# Fitting a minibinder to tubulin-specific chaperone A

A tyrosine, with a second tyrosine right beside it, marks the helical face of tubulin-specific chaperone A from Cyanidiaceae that is our target. The aromatic pair sits among acidic side chains, with arginines farther out.

Target sequence: MDSKLGRELRIKLGVALRTAKDLDYYEKELVTLRMRIEEERKNGSDCLRQLQDVFSETEAMIPDARFRLQRATQELEVALNKASFAGAADESDTSRAEVLLQELRTKQLVR

Starting binder: DDEEEIEEKIDELEDAKDAVERRRRAFRQEILESGGGSNAAVATLRAFRRIWQFLRNALEVLES

In silico complex, binder last:
Amino acid sequence: MDSKLGRELRIKLGVALRTAKDLDYYEKELVTLRMRIEEERKNGSDCLRQLQDVFSETEAMIPDARFRLQRATQELEVALNKASFAGAADESDTSRAEVLLQELRTKQLVR
Amino acid sequence: DDEEEIEEKIDELEDAKDAVERRRRAFRQEILESGGGSNAAVATLRAFRRIWQFLRNALEVLES
Repeated sequence: MDSKLGRELRIKLGVALRTAKDLDYYEKELVTLRMRIEEERKNGSDCLRQLQDVFSETEAMIPDARFRLQRATQELEVALNKASFAGAADESDTSRAEVLLQELRTKQLVR
Repeated sequence: DDEEEIEEKIDELEDAKDAVERRRRAFRQEILESGGGSNAAVATLRAFRRIWQFLRNALEVLES
């Protein structure tokens, strides 16, 4: 049915948006942690090892998030093209998808 | 048709994933404010990450 392609576009858009948000959050978290670790290193803190372990746990999320974002945007592009060609694409979903894809290319997070 | 049921399950899993991530972030913040935790505290943080990843994988199956 025509609604299948529109539904798939909406689902793939949601995946890409959520994945981009997750990656952005984890990258910002790493910046905060790096600053905190450097501060504690200068102060000779006894908690430095624990802070480094927390950093490693957050860092472990990055490669997976980058991979999932790359896949999610590729699938979004396919779903957008299919739905648009069939005339099944909602205008709001199309606009949001194009804005997201442009933002991600500008930030060099996807090809 | 099962399409609406799939969308409801996606919404439920997304809500659960967000709740787990909120708990993980809160626990991480508590560790940082206390000056770092023990190996047990880090293992708990890792467990939250694993649960989050499980829920995300389940979402990908439903959304594929």

The binder has 64 residues and meets the target with two helices joined by a loop. Each round makes a mutation in the binder and compares it with the parent sequence, meaning the best design so far. All structures and outcomes here come from computation, and none has been measured experimentally.

## Round 1: R49Y

Set against the parent sequence, the R49Y variant is predicted to bind more weakly. Arg49, on the binder's second helix, forms a salt bridge with target Glu57 and packs against Ala60 and Met61. Tyrosine cannot supply that charge, which may explain the loss, but the variant has no reliable pose to inspect. Arg49 stays.

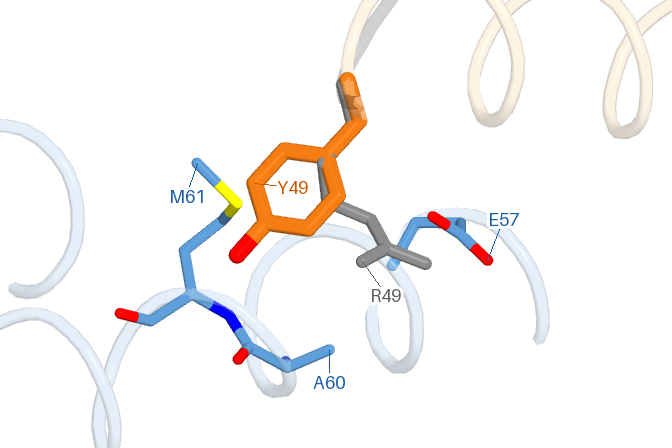
R49Y laid onto the earlier design's pose, with the old side chain gray, the new one orange, and target Glu57, Ala60 and Met61 blue. Each close-up shows one of several predicted models, with close polar atoms joined by dashes; a bond that most other predictions lack is treated as absent in the text.

## Round 2: L32I

The computed verdict on L32I is an equivalent binder. Leu32, on the first helix, packs against target Leu33 and has a backbone hydrogen bond with Arg36. Isoleucine holds no consistent contact, so those interactions appear dispensable here. With nothing gained, the parent sequence is unchanged.

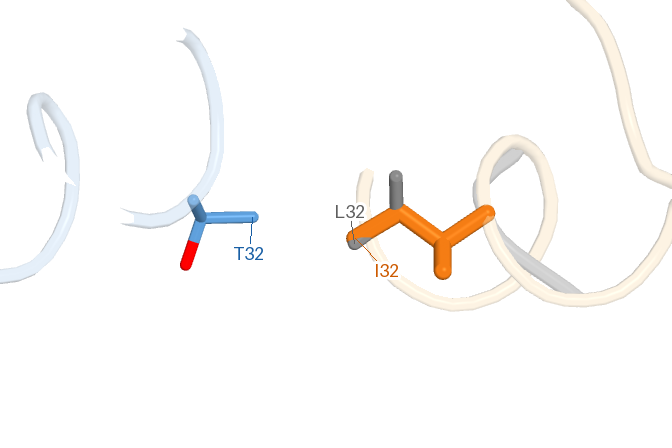
L32I near target Thr32, with the old binder laid onto the new pose.

## Round 3: R25A

With R25A in place, the target is predicted to be engaged about as well as before. Binder Arg25, on the first helix, hydrogen-bonds to and lies against target Tyr25, which alanine only grazes. Binder Leu45 also loses its packing on target Glu57. A visible hydrogen bond can evidently contribute little. The mutation is not kept.

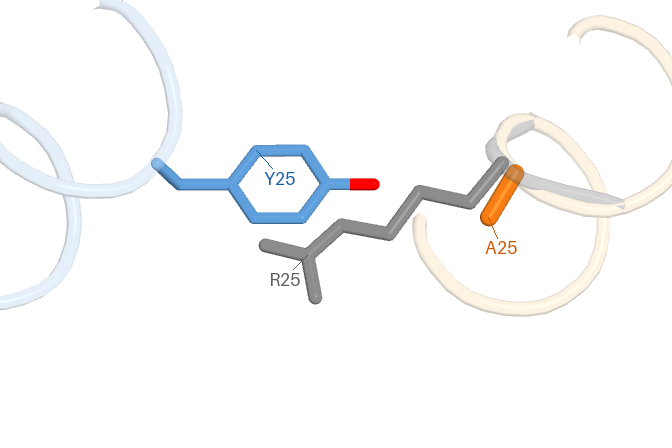
R25A beside target Tyr25, with the old binder laid onto the new pose.

## Round 4: G36H

Under G36H, the modelled interface becomes neither stronger nor weaker. Gly36, in the binder's loop, only brushes target Cys47 and Gln50, and histidine finds no lasting partner. The position seems peripheral, and glycine remains.

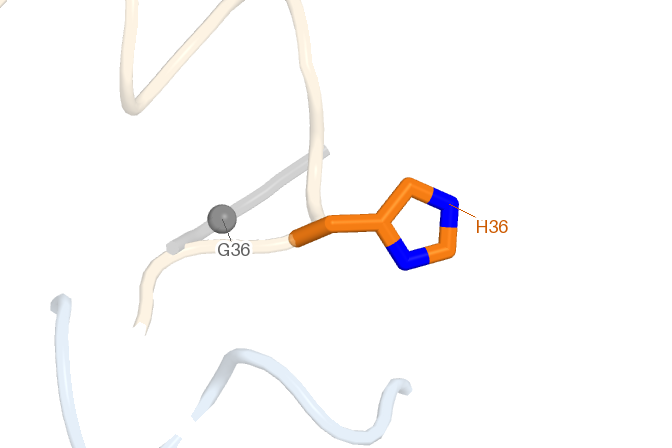
G36H with the old binder laid onto the new pose and no target residue close enough to draw.

## Round 5: R24Y

The R24Y variant and the parent sequence are expected to bind about equally. Arg24, on the binder's first helix, sits at the edge of contact with target Tyr26 and Glu29. Tyrosine is similarly tentative with Tyr26, Glu57, Thr58 and Met61, while binder Glu21 leaves Tyr26 and lies close to the like-charged target Asp22. Neither residue at position 24 grips firmly in this setting, and arginine is retained.

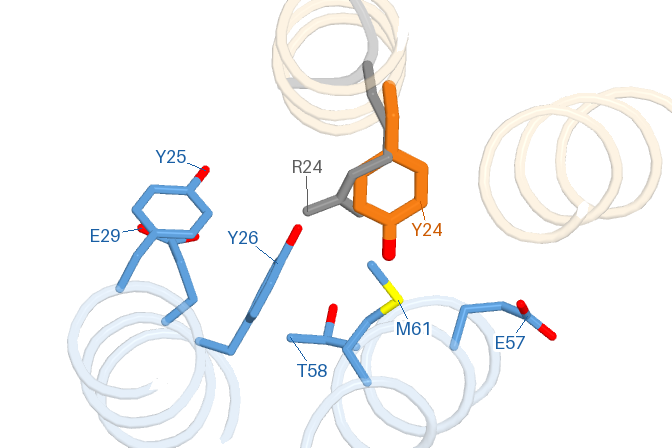
R24Y among target Tyr25, Tyr26, Glu29, Glu57, Thr58 and Met61.

## Round 6: R56K

For R56K, the predicted verdict is a greatly improved binder. Arg56, on the second helix, packs against target Arg68, bringing two positive charges together. Lysine keeps the packing, no longer shows the close charge pairing, and hydrogen-bonds to target Thr19. Since lysine is also positive, the benefit probably lies in where its smaller head places the charge.

Elsewhere, binder Arg24 settles against target Tyr26, while binder Arg28 and Leu45 lose packing on Val54 and Glu57, respectively. R56K joins the parent sequence.

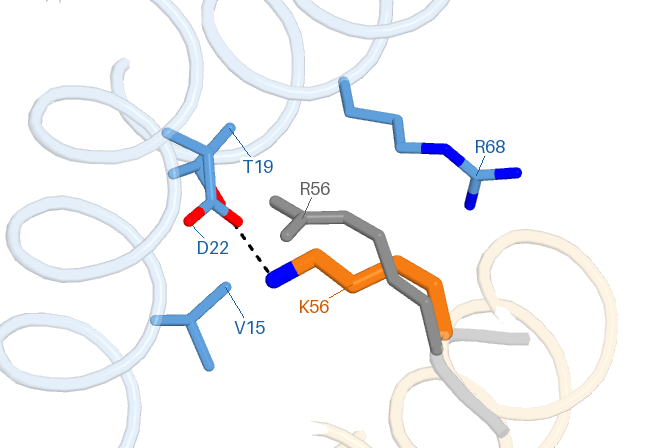
R56K with target Val15, Thr19, Asp22 and Arg68.

## Round 7: E14L

Carrying E14L, the binder is predicted to engage the target less well. Glu14, on the first helix, both packs against target Arg18 and forms a salt bridge with it. Leucine preserves only the packing, suggesting that the charge matters. Binder Lys56 also loses its bond to target Thr19 and binder Arg24 leaves Tyr26, although binder Arg49 gains packing on Glu57. Glu14 stays.

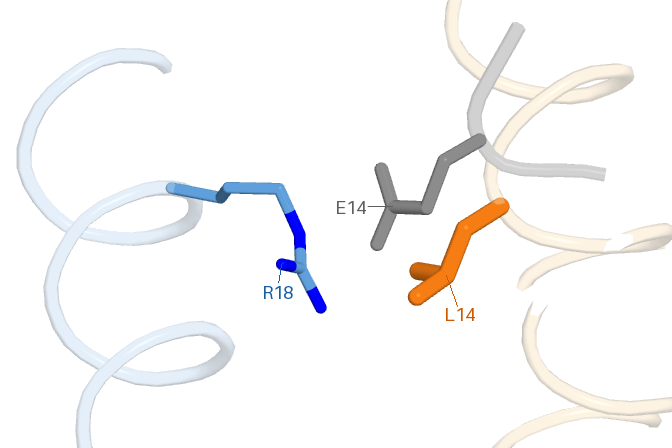
E14L next to target Arg18.

## Round 8: E21R

Under E21R, the predicted interface grows stronger. Glu21, on the binder's first helix, hydrogen-bonds to and packs against target Tyr26, whereas arginine rests on Tyr25. Giving up a hydrogen bond may be worthwhile because it removes a negative charge near target Asp22.

The binder also gains packing from Glu3 to target Arg7, Gln53 to Asp64 and Lys56 to Thr19, while its Arg24 comes off Tyr26. E21R is carried forward.

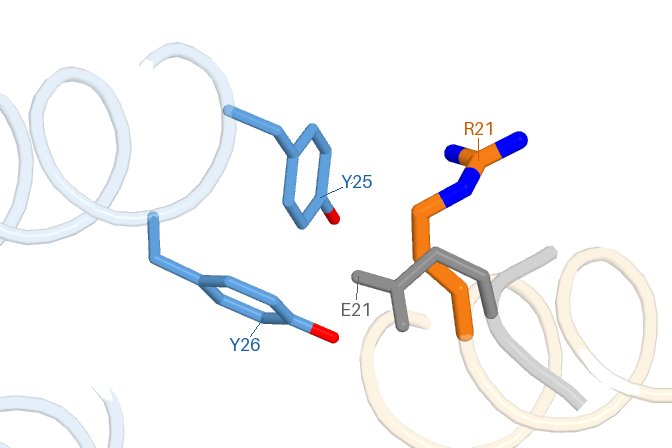
E21R beside target Tyr25 and Tyr26.

## Round 9: W52Y

Compared with the parent sequence, W52Y is predicted to bind far more weakly. Trp52, on the binder's second helix, packs against target Asp22, Tyr26, Met61 and Arg68. The tyrosine variant cannot be placed with confidence. A plausible reading is that a single ring cannot span the surface covered by tryptophan's fused rings, so Trp52 is kept.

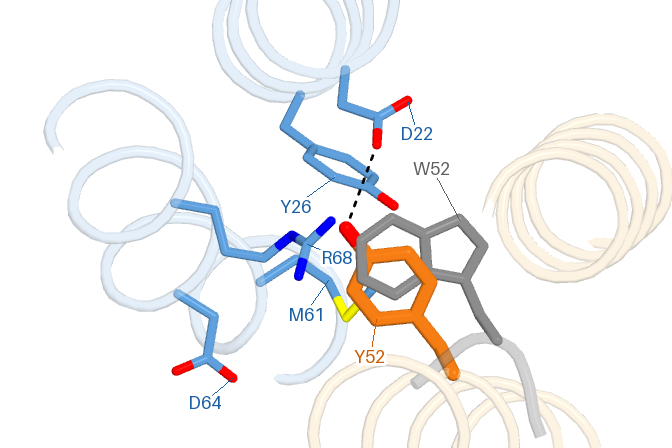
W52Y among target Asp22, Tyr26, Met61, Asp64 and Arg68.

## Round 10: R46K

R46K comes out as an equivalent binder in the model. Arg46, on the second helix, packs against target Glu57 and forms a salt bridge with it; lysine keeps only the packing. Binder Ile31 and the Gly36 backbone pick up target Gln50, and binder Leu45 regains Glu57, while binder Leu32 loses its backbone bond with Arg36. These shifts may offset one another. Arg46 remains.

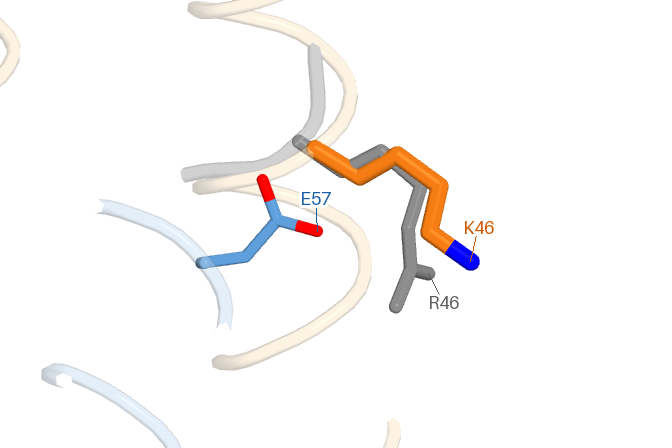
R46K beside target Glu57.

## Round 11: R21I

With R21I in place, the target is predicted to be engaged far better. Binder Arg21 packs against target Tyr25, while isoleucine covers both Tyr25 and Asp22. Its compact, nonpolar shape may let the first helix seat more closely. The order of glutamate, arginine and isoleucine suggests that shedding the negative charge helps and snug packing helps further.

Binder Lys17 now packs against target Asp22, and binder Arg24 hydrogen-bonds to Tyr25. The gain comes despite binder Asp18 approaching the like-charged Asp22 and the loss of the packing that Glu3, Gln53 and Lys56 acquired in round 8. Ile21 enters the parent sequence.

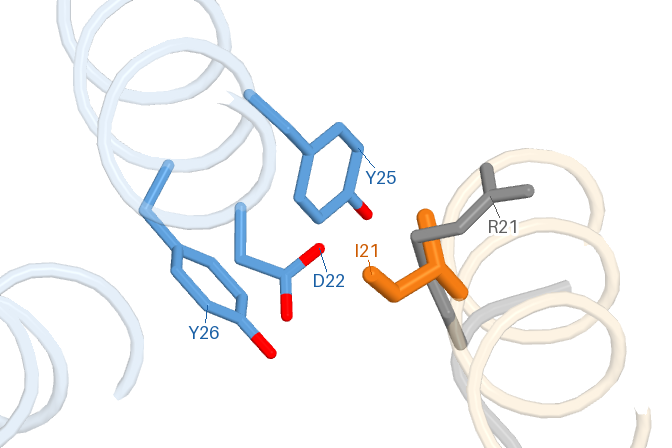
R21I with target Asp22, Tyr25 and Tyr26.

## Round 12: L45R

Under L45R, the interface is expected to become much weaker. Leu45, on the binder's second helix, makes a hydrophobic contact with target Val54. The arginine variant yields no dependable pose. Although target Asp53 and Glu57 are nearby, a long charged side chain probably fits this nonpolar spot poorly. Leu45 stays.

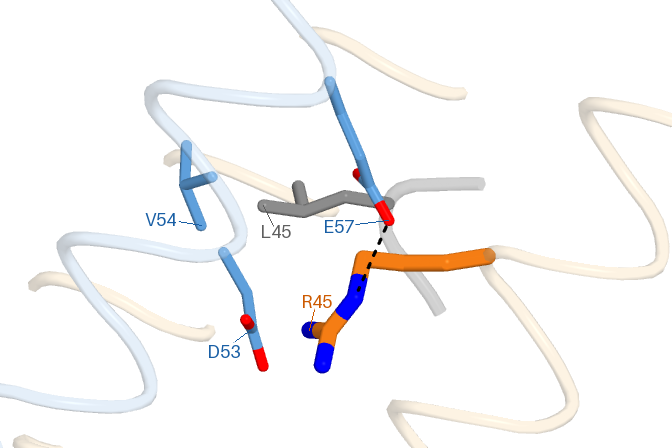
L45R near target Asp53, Val54 and Glu57.

## Round 13: E3K

The E3K variant is predicted to bind about as well as the parent sequence. Glu3, at the start of the binder's first helix, hardly reaches target Arg7. Lysine puts a like charge near that arginine without evident cost, perhaps because side chains at the rim can move into solvent. It is not adopted.

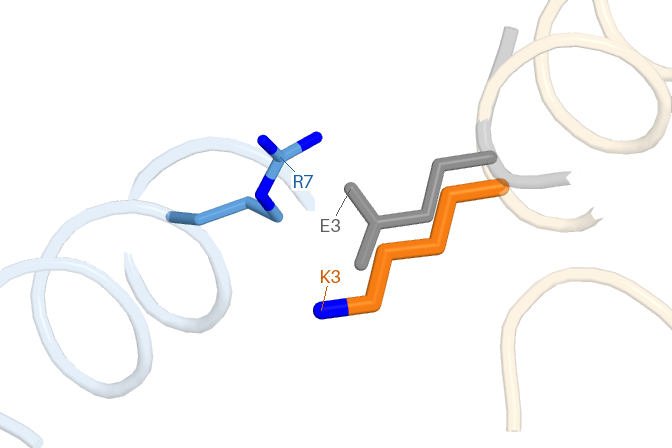
E3K near target Arg7.

## Round 14: R46K

Tried on the parent sequence that now carries Ile21, R46K again earns a computed verdict of equivalent. Lysine keeps the packing on target Glu57 without the salt bridge, and binder Arg24 loses its packing on target Tyr25. The bridge may be expendable because binder Arg49 also pairs with Glu57. Arg46 is left in place.

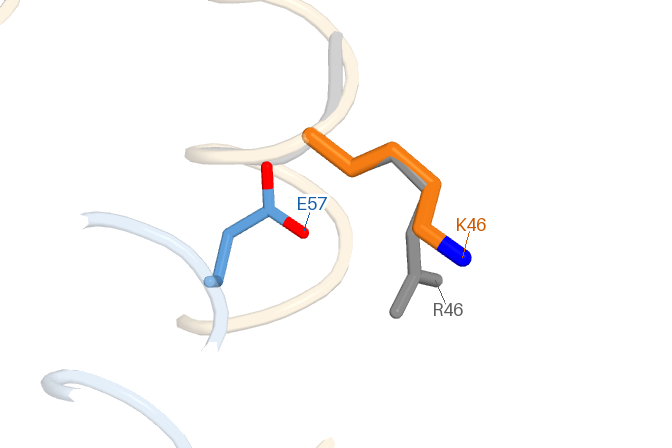
R46K and target Glu57.

## Round 15: N57F

Bearing N57F, the binder is predicted to engage the target far worse. Asn57, on the second helix, hydrogen-bonds to target Arg68. Phenylalanine cannot make that bond and is much bulkier. Either could matter, and with no trustworthy pose for the variant we cannot separate them. Asn57 is retained.

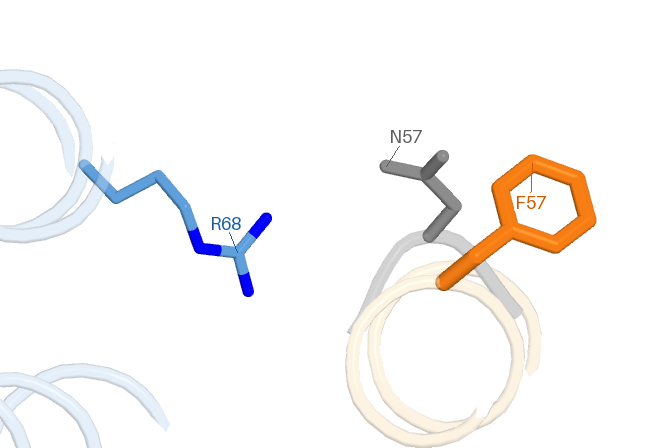
N57F beside target Arg68.

## Round 16: L32Y

Under L32Y, the modelled interface weakens sharply. Binder Leu32 now packs against target Arg36 and has a backbone hydrogen bond with it. Tyrosine packs against Arg36 and Leu51 but loses the bond. Farther along the helix, binder Lys17, Asp18 and Ile21 all draw away from target Asp22.

New contacts from binder Ile31 to target Gln50, Leu45 to Glu57 and Lys56 to Asp22 do not compensate. Since isoleucine was tolerated earlier without the backbone bond, the likelier problem is a large ring displacing the helix. Leu32 stays.

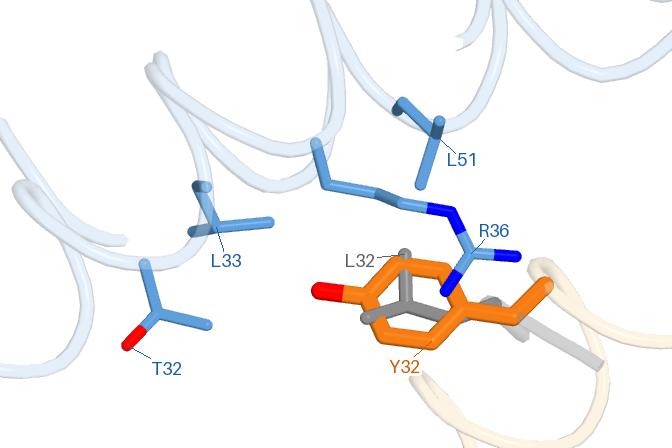
L32Y among target Thr32, Leu33, Arg36 and Leu51.

## Round 17: R24M

Against the parent sequence, R24M is predicted to bind far more weakly. Binder Arg24 now hydrogen-bonds to and packs against target Tyr25 and Thr58, and forms a salt bridge with Glu29. Methionine trades all this for packing on Met61. Binder Lys17 and Ile21 lose their packing too, despite gains from binder Glu3 to target Lys4, Arg28 to Val54 and Lys56 to Asp64.

Tyrosine made little difference here in round 5, when Arg24 was scarcely engaged. The arginine seems to have become important as its surroundings changed, and it is kept.

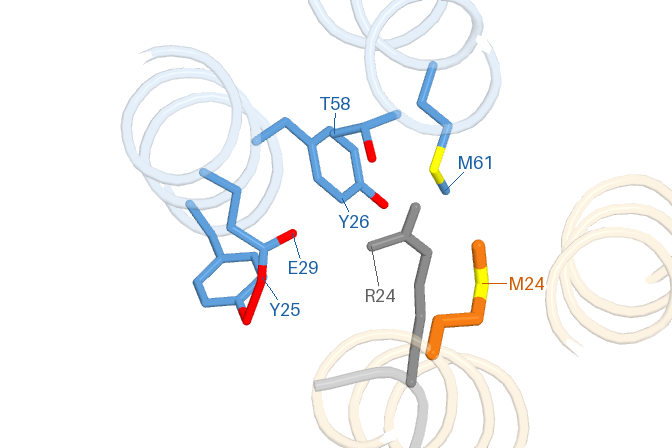
R24M among target Tyr25, Tyr26, Glu29, Thr58 and Met61.

## Round 18: K17M

The predicted verdict on K17M is a greatly impaired binder. Lys17, on the first helix, packs against target Asp22 and forms a salt bridge with it. Methionine, similar in reach but uncharged, only skims Asp22. Binder Glu14 loses packing on target Arg18 and binder Arg24 loses its bond to Tyr25, although binder Asp18 moves clear of Asp22. The salt bridge probably helps hold this stretch in position, and Lys17 remains.

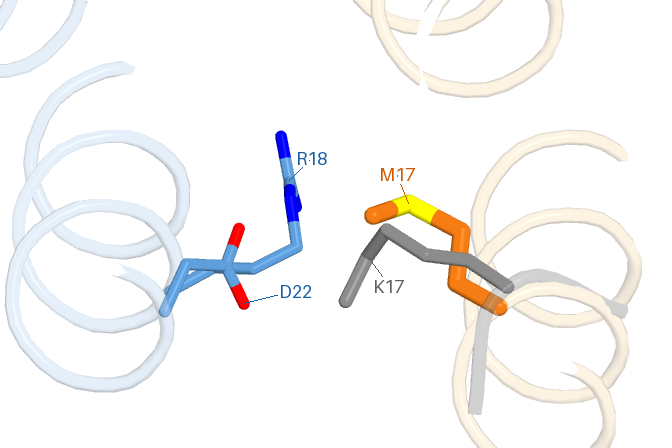
K17M near target Arg18 and Asp22.

## What the target wants from a binder

The best design is the one from round 11, carrying E21I + R56K relative to the start. It has a confidently modelled interface and is predicted to bind far better than the starting binder.

Final binder: DDEEEIEEKIDELEDAKDAVIRRRRAFRQEILESGGGSNAAVATLRAFRRIWQFLKNALEVLES

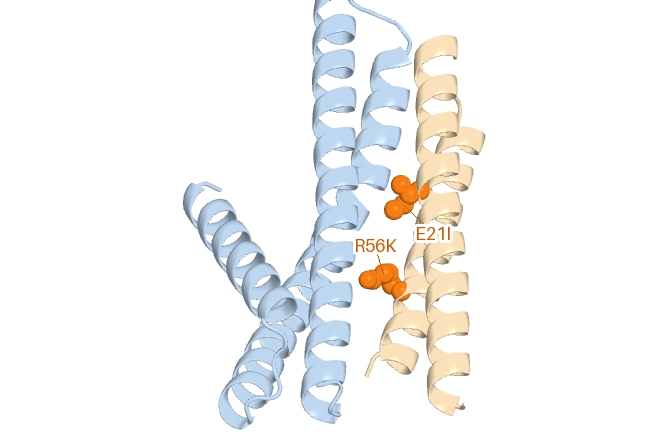
The whole final complex, with the target pale blue, the binder pale orange and the side chains that differ from the start as orange spheres.

On the binder's first helix, the predictions favor a compact hydrophobic residue, Ile21, against target Asp22 and Tyr25. Around it they favor complementary charges: Glu14 for target Arg18, Lys17 for Asp22, and Arg24 for Glu29, with hydrogen bonds to Tyr25 and Thr58.

On the second helix, they favor nonpolar Leu45 against target Val54, positive Arg49 at Glu57, and the broad ring of Trp52 across Asp22, Tyr26, Met61 and Arg68. Near target Arg68, lysine suits binder position 56 better than arginine, and a small polar asparagine suits position 57.

Binder positions 3, 25, 36 and 46 tolerate the substitutions tried. The predictions argue against an acid at 21, large rings at 32 or 57, a smaller ring at 52, arginine at 45, and removing the charges at 14, 17, 49 or, once Ile21 is present, 24.